Fitting a nanobody to a charged face of an AraC family regulator

A protein surface crowded with arginine and lysine poses a chemical problem. Its flexible, charged side chains are already well served by water, and a partner must repay the cost of displacing that water while accommodating the acidic and nonpolar groups between them. Here such a surface belonged to a helix-turn-helix regulatory protein of the AraC family from Bacteroidota, possibly a single domain of it, and the binder was a nanobody of 117 residues.

Target sequence: MPVRRCRSIYIKYKVKIIETRLLSSDMRINEMVDEFKFSDESHLNRVFKKYKGMSPSSFRKNELAKFLV

Starting nanobody: QVQLVESGGGLVQSGDSLRLSCTASGRTISDLDLGWYRQAPGKRRELVADIDDEGDTYYADSVKGRFTISRDNTKDTVYLQMNSLKPEDTAVYYCNARDLVLSAKYWGKGTQVTVSS

Modelled complex:
Amino acid sequence: MPVRRCRSIYIKYKVKIIETRLLSSDMRINEMVDEFKFSDESHLNRVFKKYKGMSPSSFRKNELAKFLV
Amino acid sequence: QVQLVESGGGLVQSGDSLRLSCTASGRTISDLDLGWYRQAPGKRRELVADIDDEGDTYYADSVKGRFTISRDNTKDTVYLQMNSLKPEDTAVYYCNARDLVLSAKYWGKGTQVTVSS
């Protein structure tokens, strides 16, 4: 059986890197668009939302609020 | 050496329909996110419609209900059906493809759509 790389595994990994950047810095979404070769911010938002269930901005806001104690 | 070639543009009247096609060569499109962008003179290029590898679509508010994006992976082609055209739709329309695994983007050279009132 030929070795086949699953597209979804690679995109989940890319989304995980984006998630880490969202939580560890104030990096802007448009800077990640250029780094990860999305066509625009809307495209990044759609891909991230597909895999995480919410937009990157909402994710950052919700997750960082959990760590303000 | 991936190339995207758009076709189907032209001059039409308000209320008319056009169908744009974009055919890829140099690779298959099954693993790509595909989209149509447009740029009017003096304006920034804007997203019109997008379709992912699973067929999920997204449309700009200005074209919802009038435009339909579709893909035919067997022909390596993405389409934009444009109905109820308005003068505001006048622009050069560009096909775009993104390979999120390889972190690559491809753009076509564009096709002109002109809608007279």

All structures and binding effects were computed, and none was tested by experiment. Numbering runs sequentially along each chain, without an antibody scheme. Each round edited one nanobody residue in the current lead; the contact partners named are target residues unless marked otherwise.

The first round made p.Lys105Arg in CDR3. Lys105 had no assignable partners, because the starting design could not be placed reliably on the target. The predicted effect was stronger binding, and the variant became the current lead. Arg105 formed a salt bridge with Asp34, hydrogen bonded to the Phe38 backbone and lay against Lys37 despite their like charges. Its broad, hydrogen-donating tip may have anchored it to this target loop.

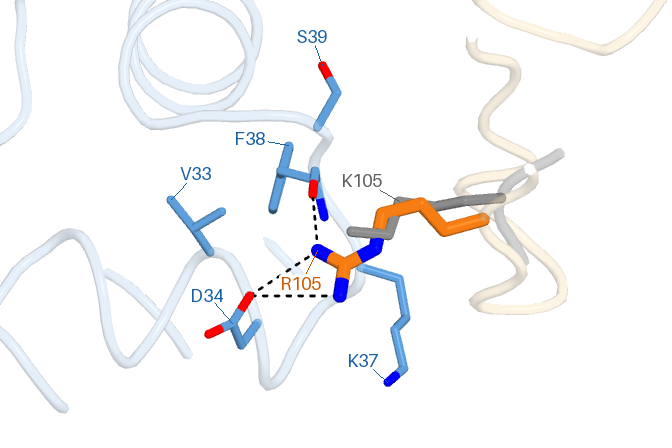
The p.Lys105Arg site near Asp34, Lys37 and Phe38, with the old side chain gray, the new one orange and target residues blue. Each close-up shows one of several predicted models, with close polar atoms joined by dashes; a bond that most other predictions lack is treated as absent in the text.

Next came p.Ser103Arg, also in CDR3, where serine hydrogen bonded to Lys14 and rested against Lys37. Owing to this edit the modelled complex weakened, and it was set aside. No dependable arrangement emerged, plausibly because a bulky cation fitted badly between lysines.

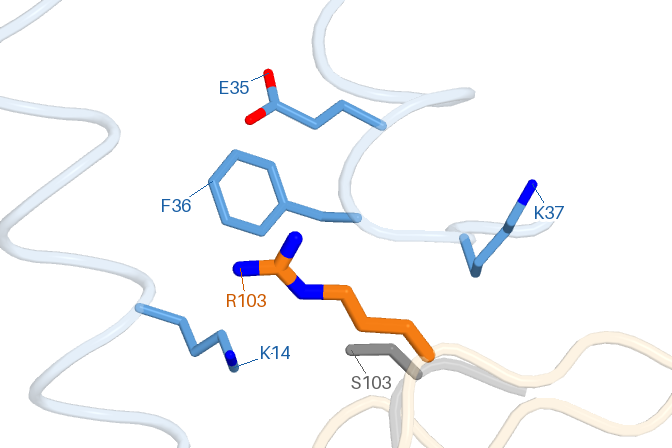
The p.Ser103Arg site with target Lys14, Phe36 and Lys37.

In CDR2, p.Asp53Ser replaced an aspartate that paired with Arg4 and Arg7 and leaned on the latter. The variant showed essentially unchanged predicted binding and was not adopted. Serine hydrogen bonded to Arg7, while the nanobody's Leu100 lost touch with His43. Negative charge at position 53 seemed dispensable.

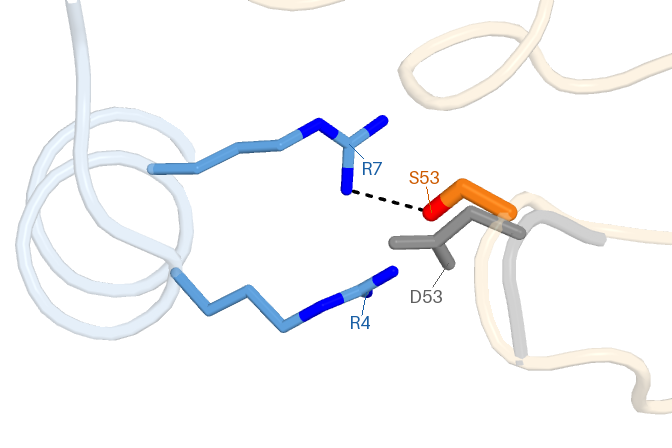
The p.Asp53Ser site with target Arg4 and Arg7.

The neighboring edit, p.Glu54Tyr, exchanged a glutamate bridged to Arg4 and Lys50. Relative to the current lead, it greatly weakened the predicted association and was discarded. The variant's placement was uncertain, but a neutral ring presumably could not replace those ion pairs.

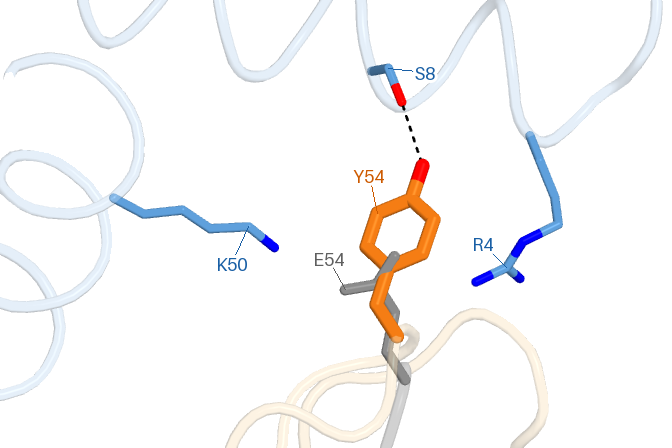
The p.Glu54Tyr site with target Arg4, Ser8 and Lys50.

The following round tried p.Arg98His in CDR3. Arginine had lain along Ser39 and His43, hydrogen bonding to both, close to the like charge of Arg46. Modelled binding dropped sharply, and the lead stood. No credible complex was obtained; the short, rigid ring may have suited the space poorly.

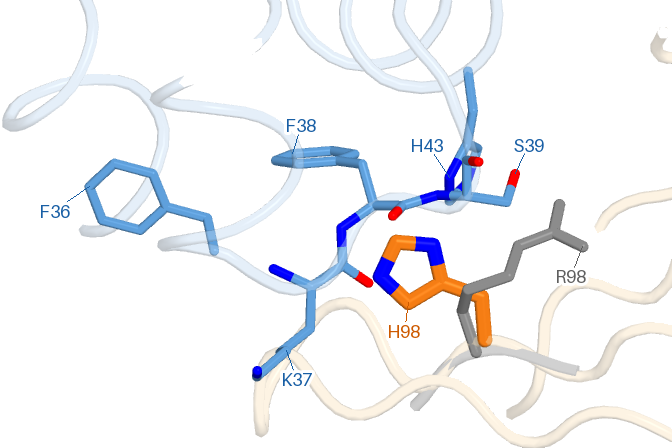
The p.Arg98His variant laid onto the earlier design's pose, with target Ser39 and His43.

The edit p.Asn96Gln lengthened a CDR3 side chain that only grazed Ser39. With it, association was expected to weaken, so asparagine stayed. The nanobody no longer docked convincingly, a result that so faint an original contact did not explain.

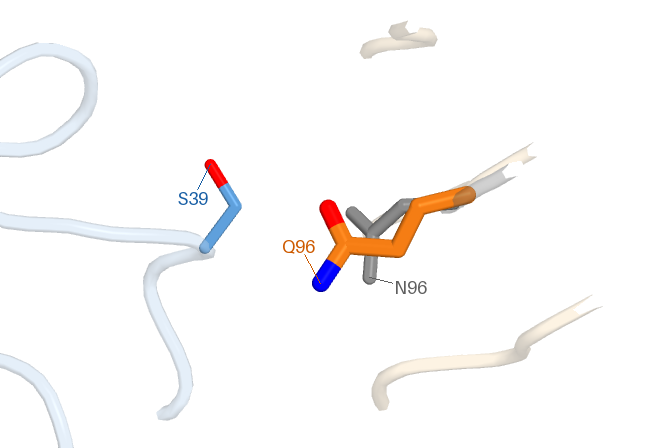
The p.Asn96Gln site with target Ser39.

In CDR2, p.Tyr58Arg replaced a ring lying against Arg46. The expected effect was much weaker binding, and the edit was dropped. No trustworthy geometry remained. Losing the ring and setting a positive charge beside the target's arginine could both have contributed.

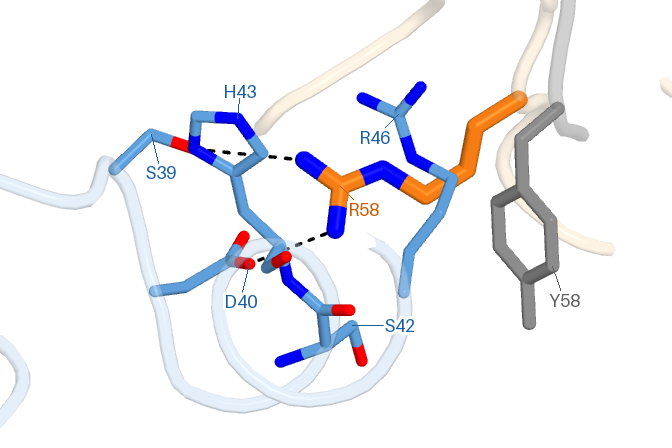
The p.Tyr58Arg site with target Ser42, His43 and Arg46.

In CDR1, p.Asp31Pro altered a residue that brushed Val3 and Arg7. The modelled complex remained about as stable, and the lead was retained. The proline backbone hydrogen bonded to Arg7, and the nanobody's Glu54 settled against Arg4. The aspartate side chain had apparently contributed little.

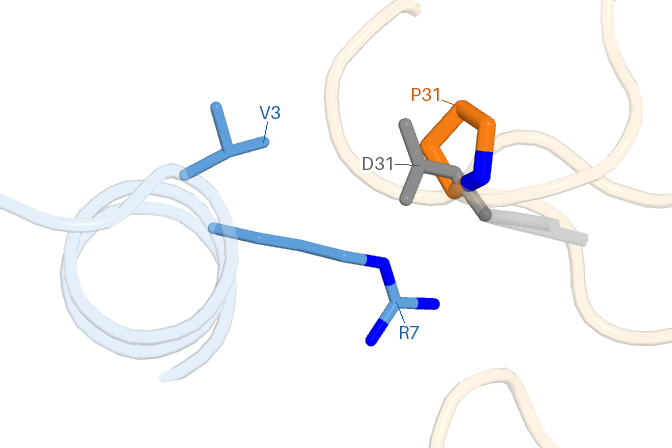
The p.Asp31Pro site with target Val3 and Arg7.

With p.Arg98Lys, the arginine lying along Ser39 and His43 gave way to another cation. This variant showed far poorer predicted binding and was rejected. It found no reliable position, perhaps because lysine kept the charge near Arg46 without reproducing arginine's hydrogen bonds.

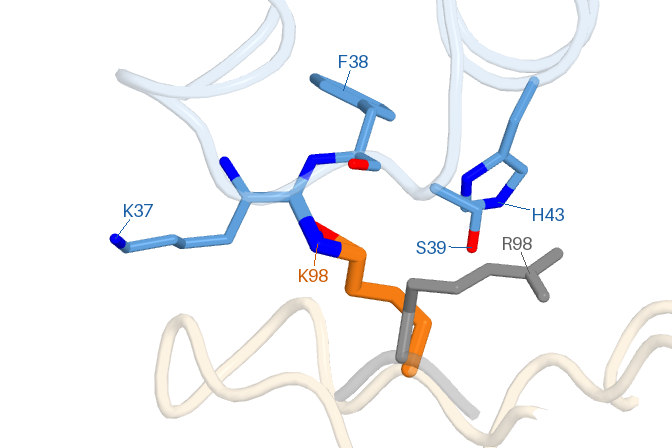
The p.Arg98Lys site with target Phe38, Ser39 and His43.

Then p.Arg105Gln replaced the residue that engaged Asp34, Lys37 and the Phe38 backbone. Relative to the current lead, predicted association scarcely changed, and arginine was kept. Glutamine preserved the hydrogen bond to Phe38 and touched Ser39, while the nanobody's Asp33 and Leu100 ceased to press on His43. The backbone bond therefore appeared more important than the salt bridge.

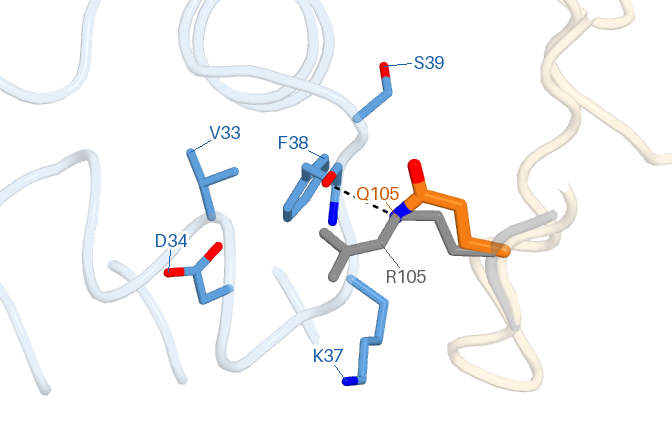
The p.Arg105Gln site with target Asp34, Lys37, Phe38 and Ser39.

Another round tried p.Arg98Val, again removing the arginine hydrogen bonded to Ser39 and His43. Modelled binding rose, and this variant became the current lead. Valine nestled against both residues without hydrogen bonds, although the nanobody's Asp50 lost some close contact with Arg46. Relief of repulsion from Arg46 probably helped, but the result with largely neutral histidine suggested that valine's compact, nonpolar shape mattered too.

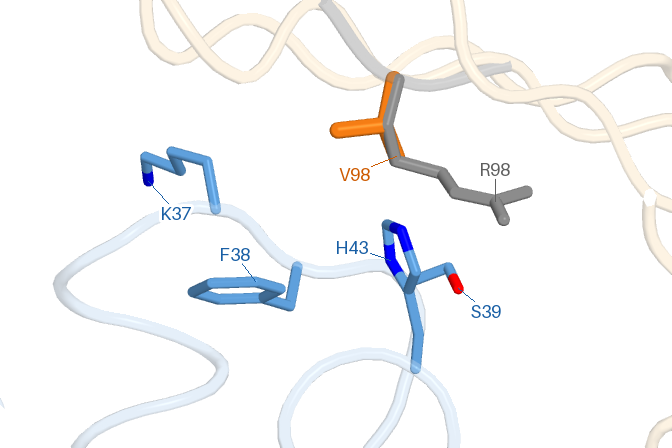
The p.Arg98Val site with target Phe38, Ser39 and His43.

On that background, p.Asp53Trp replaced an aspartate that lay against Arg7 and formed a salt bridge with it. Association was expected to strengthen, and the edit was carried forward. The indole spread across Arg4, Arg7 and Ile11. Elsewhere, the nanobody's Asp56 paired with Lys50, its Asp99 replaced its Asp33 as a partner of Arg7, and its Asn96 took over from its Tyr37 in hydrogen bonding to Ser39. A broad ring suits both arginine and isoleucine, though these rearrangements may have shared in the gain.

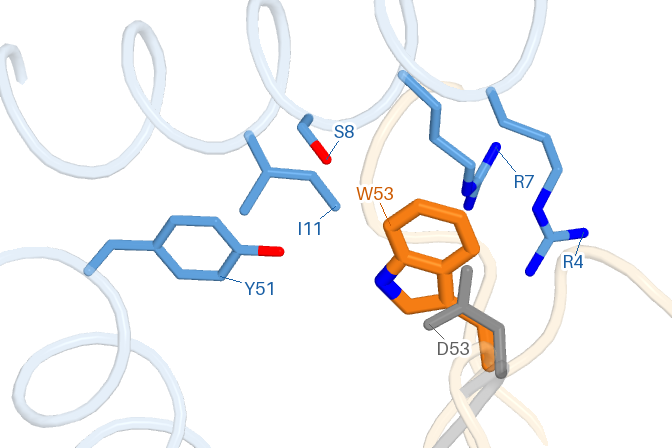
The p.Asp53Trp site with target Arg4, Arg7 and Ile11.

In CDR1, p.Asp33Asn neutralized a residue that touched and hydrogen bonded to His43. The computed effect was far weaker binding, so aspartate remained. The variant could not be positioned with confidence. Since the shapes are nearly identical, the histidine probably favored a charged hydrogen bond acceptor.

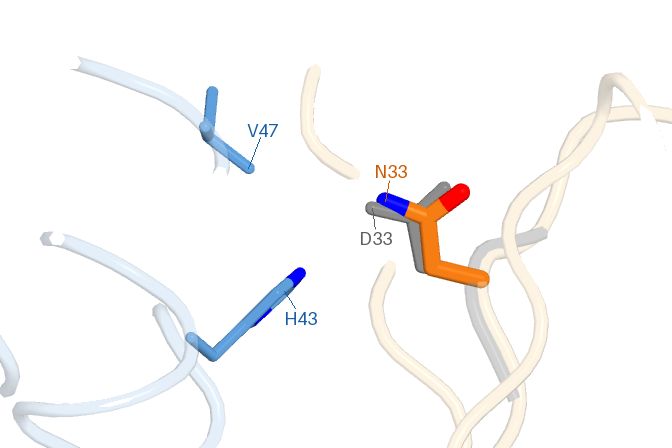
The p.Asp33Asn variant laid onto the earlier design's pose, with target His43 and Val47.

The edit p.Glu54Tyr was then applied to the current lead, in which glutamate paired with Lys50. Owing to it, the modelled complex weakened greatly, and it was again discarded. With no settled binding mode in either background, the acid seemed the better match for this basic edge.

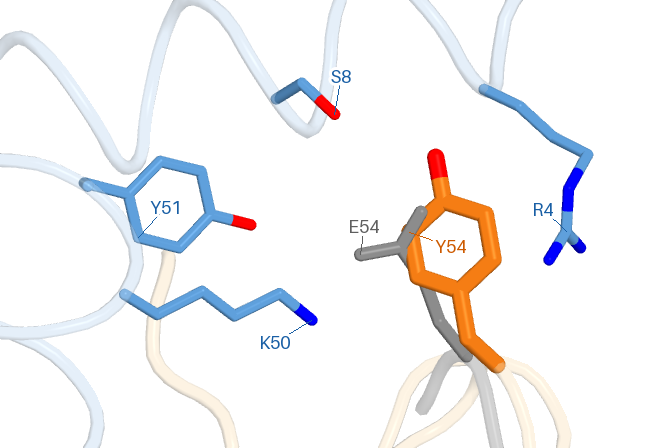
The p.Glu54Tyr variant laid onto the earlier design's pose, with target Arg4, Lys50 and Tyr51.

With p.Tyr58His, the tyrosine against Arg46 gave way to a smaller ring. The variant showed about the same predicted binding and did not displace the lead. Histidine kept that contact, and the nanobody's Asp31 gained a salt bridge with Arg7. Unlike arginine, either ring apparently offered a suitable face.

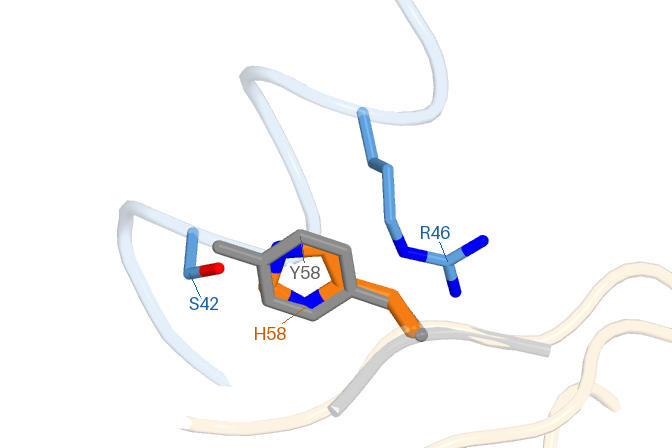
The p.Tyr58His site with target Ser42 and Arg46.

Next, p.Arg105Ala shortened the side chain that reached Asp34, Lys37 and the Phe38 backbone. Relative to the current lead, it weakened the predicted association and was not kept. Alanine merely skimmed Lys37. The likeliest cost was the hydrogen bond to Phe38, which arginine and glutamine had both supplied.

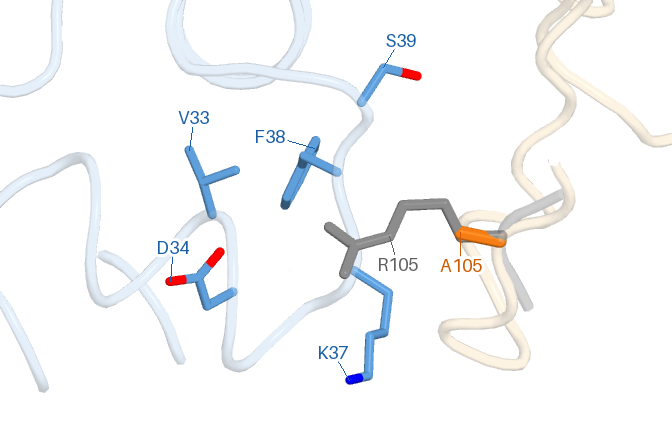
The p.Arg105Ala site with target Asp34, Lys37 and Phe38.

A further round tried p.Leu100Glu in CDR3, where leucine sat among Ile11, Phe38 and Val47 and its backbone hydrogen bonded to Lys14. Modelled binding fell steeply, and leucine stayed. No convincing complex formed, probably because stripping water from a carboxylate in a nonpolar patch is costly.

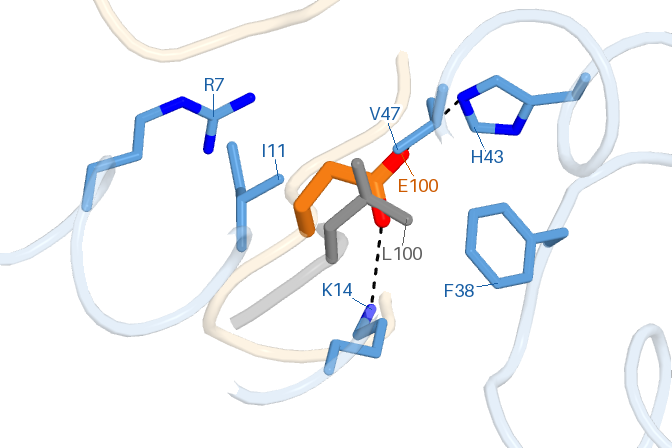
The p.Leu100Glu site with target Ile11, Lys14, Phe38 and Val47.

The edit p.Trp53Pro replaced the indole covering Arg4, Arg7 and Ile11. Association was expected to weaken, and tryptophan was retained. Proline reached only Arg7, whose salt bridge passed from the nanobody's Asp99 back to its Asp33. The lost coverage was the probable cause.

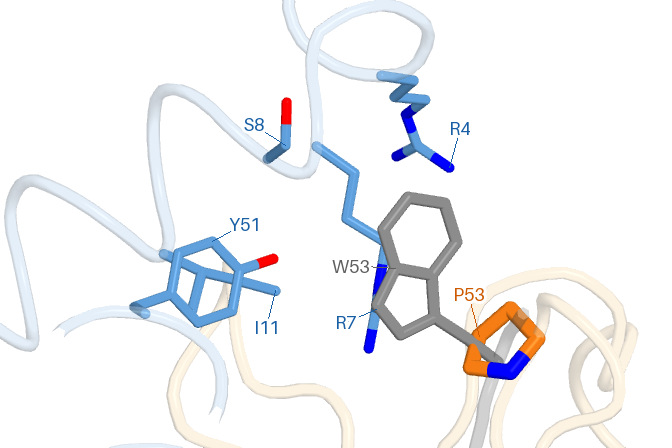
The p.Trp53Pro site with target Arg4, Arg7 and Ile11.

The best design overall was p.Asp53Trp + p.Arg98Val + p.Lys105Arg. Its predicted binding was far better than that of the starting nanobody, although its modelled interface was only moderately confident.

Final nanobody: QVQLVESGGGLVQSGDSLRLSCTASGRTISDLDLGWYRQAPGKRRELVADIDWEGDTYYADSVKGRFTISRDNTKDTVYLQMNSLKPEDTAVYYCNAVDLVLSARYWGKGTQVTVSS

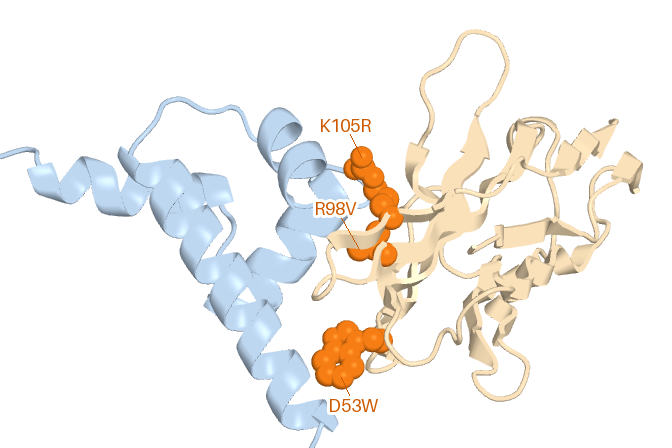
The whole final complex, with the target pale blue, the nanobody pale orange and side chains differing from the start as orange spheres.

For this target, the predictions favored nonpolar contacts surrounded by well-placed acids. In the nanobody's CDR3, they favored leucine at 100 against Ile11, Phe38 and Val47, compact valine at 98, serine at 103, asparagine at 96, and arginine or glutamine at 105 to reach the Phe38 backbone. In CDR2, they favored a broad aromatic at 53, an acid at 54 facing Lys50 and a ring at 58 against Arg46; in CDR1, aspartate at 33 beside His43. The nanobody's Asp50, Asp52, Asp56 and Asp99 also paired with basic target residues, but were never varied. The predictions disfavored arginine at 58 or 103, lysine or histidine at 98, shrinking 53 to proline or 105 to alanine, neutral replacements at 33 or 54, and an acid in the nonpolar patch at 100.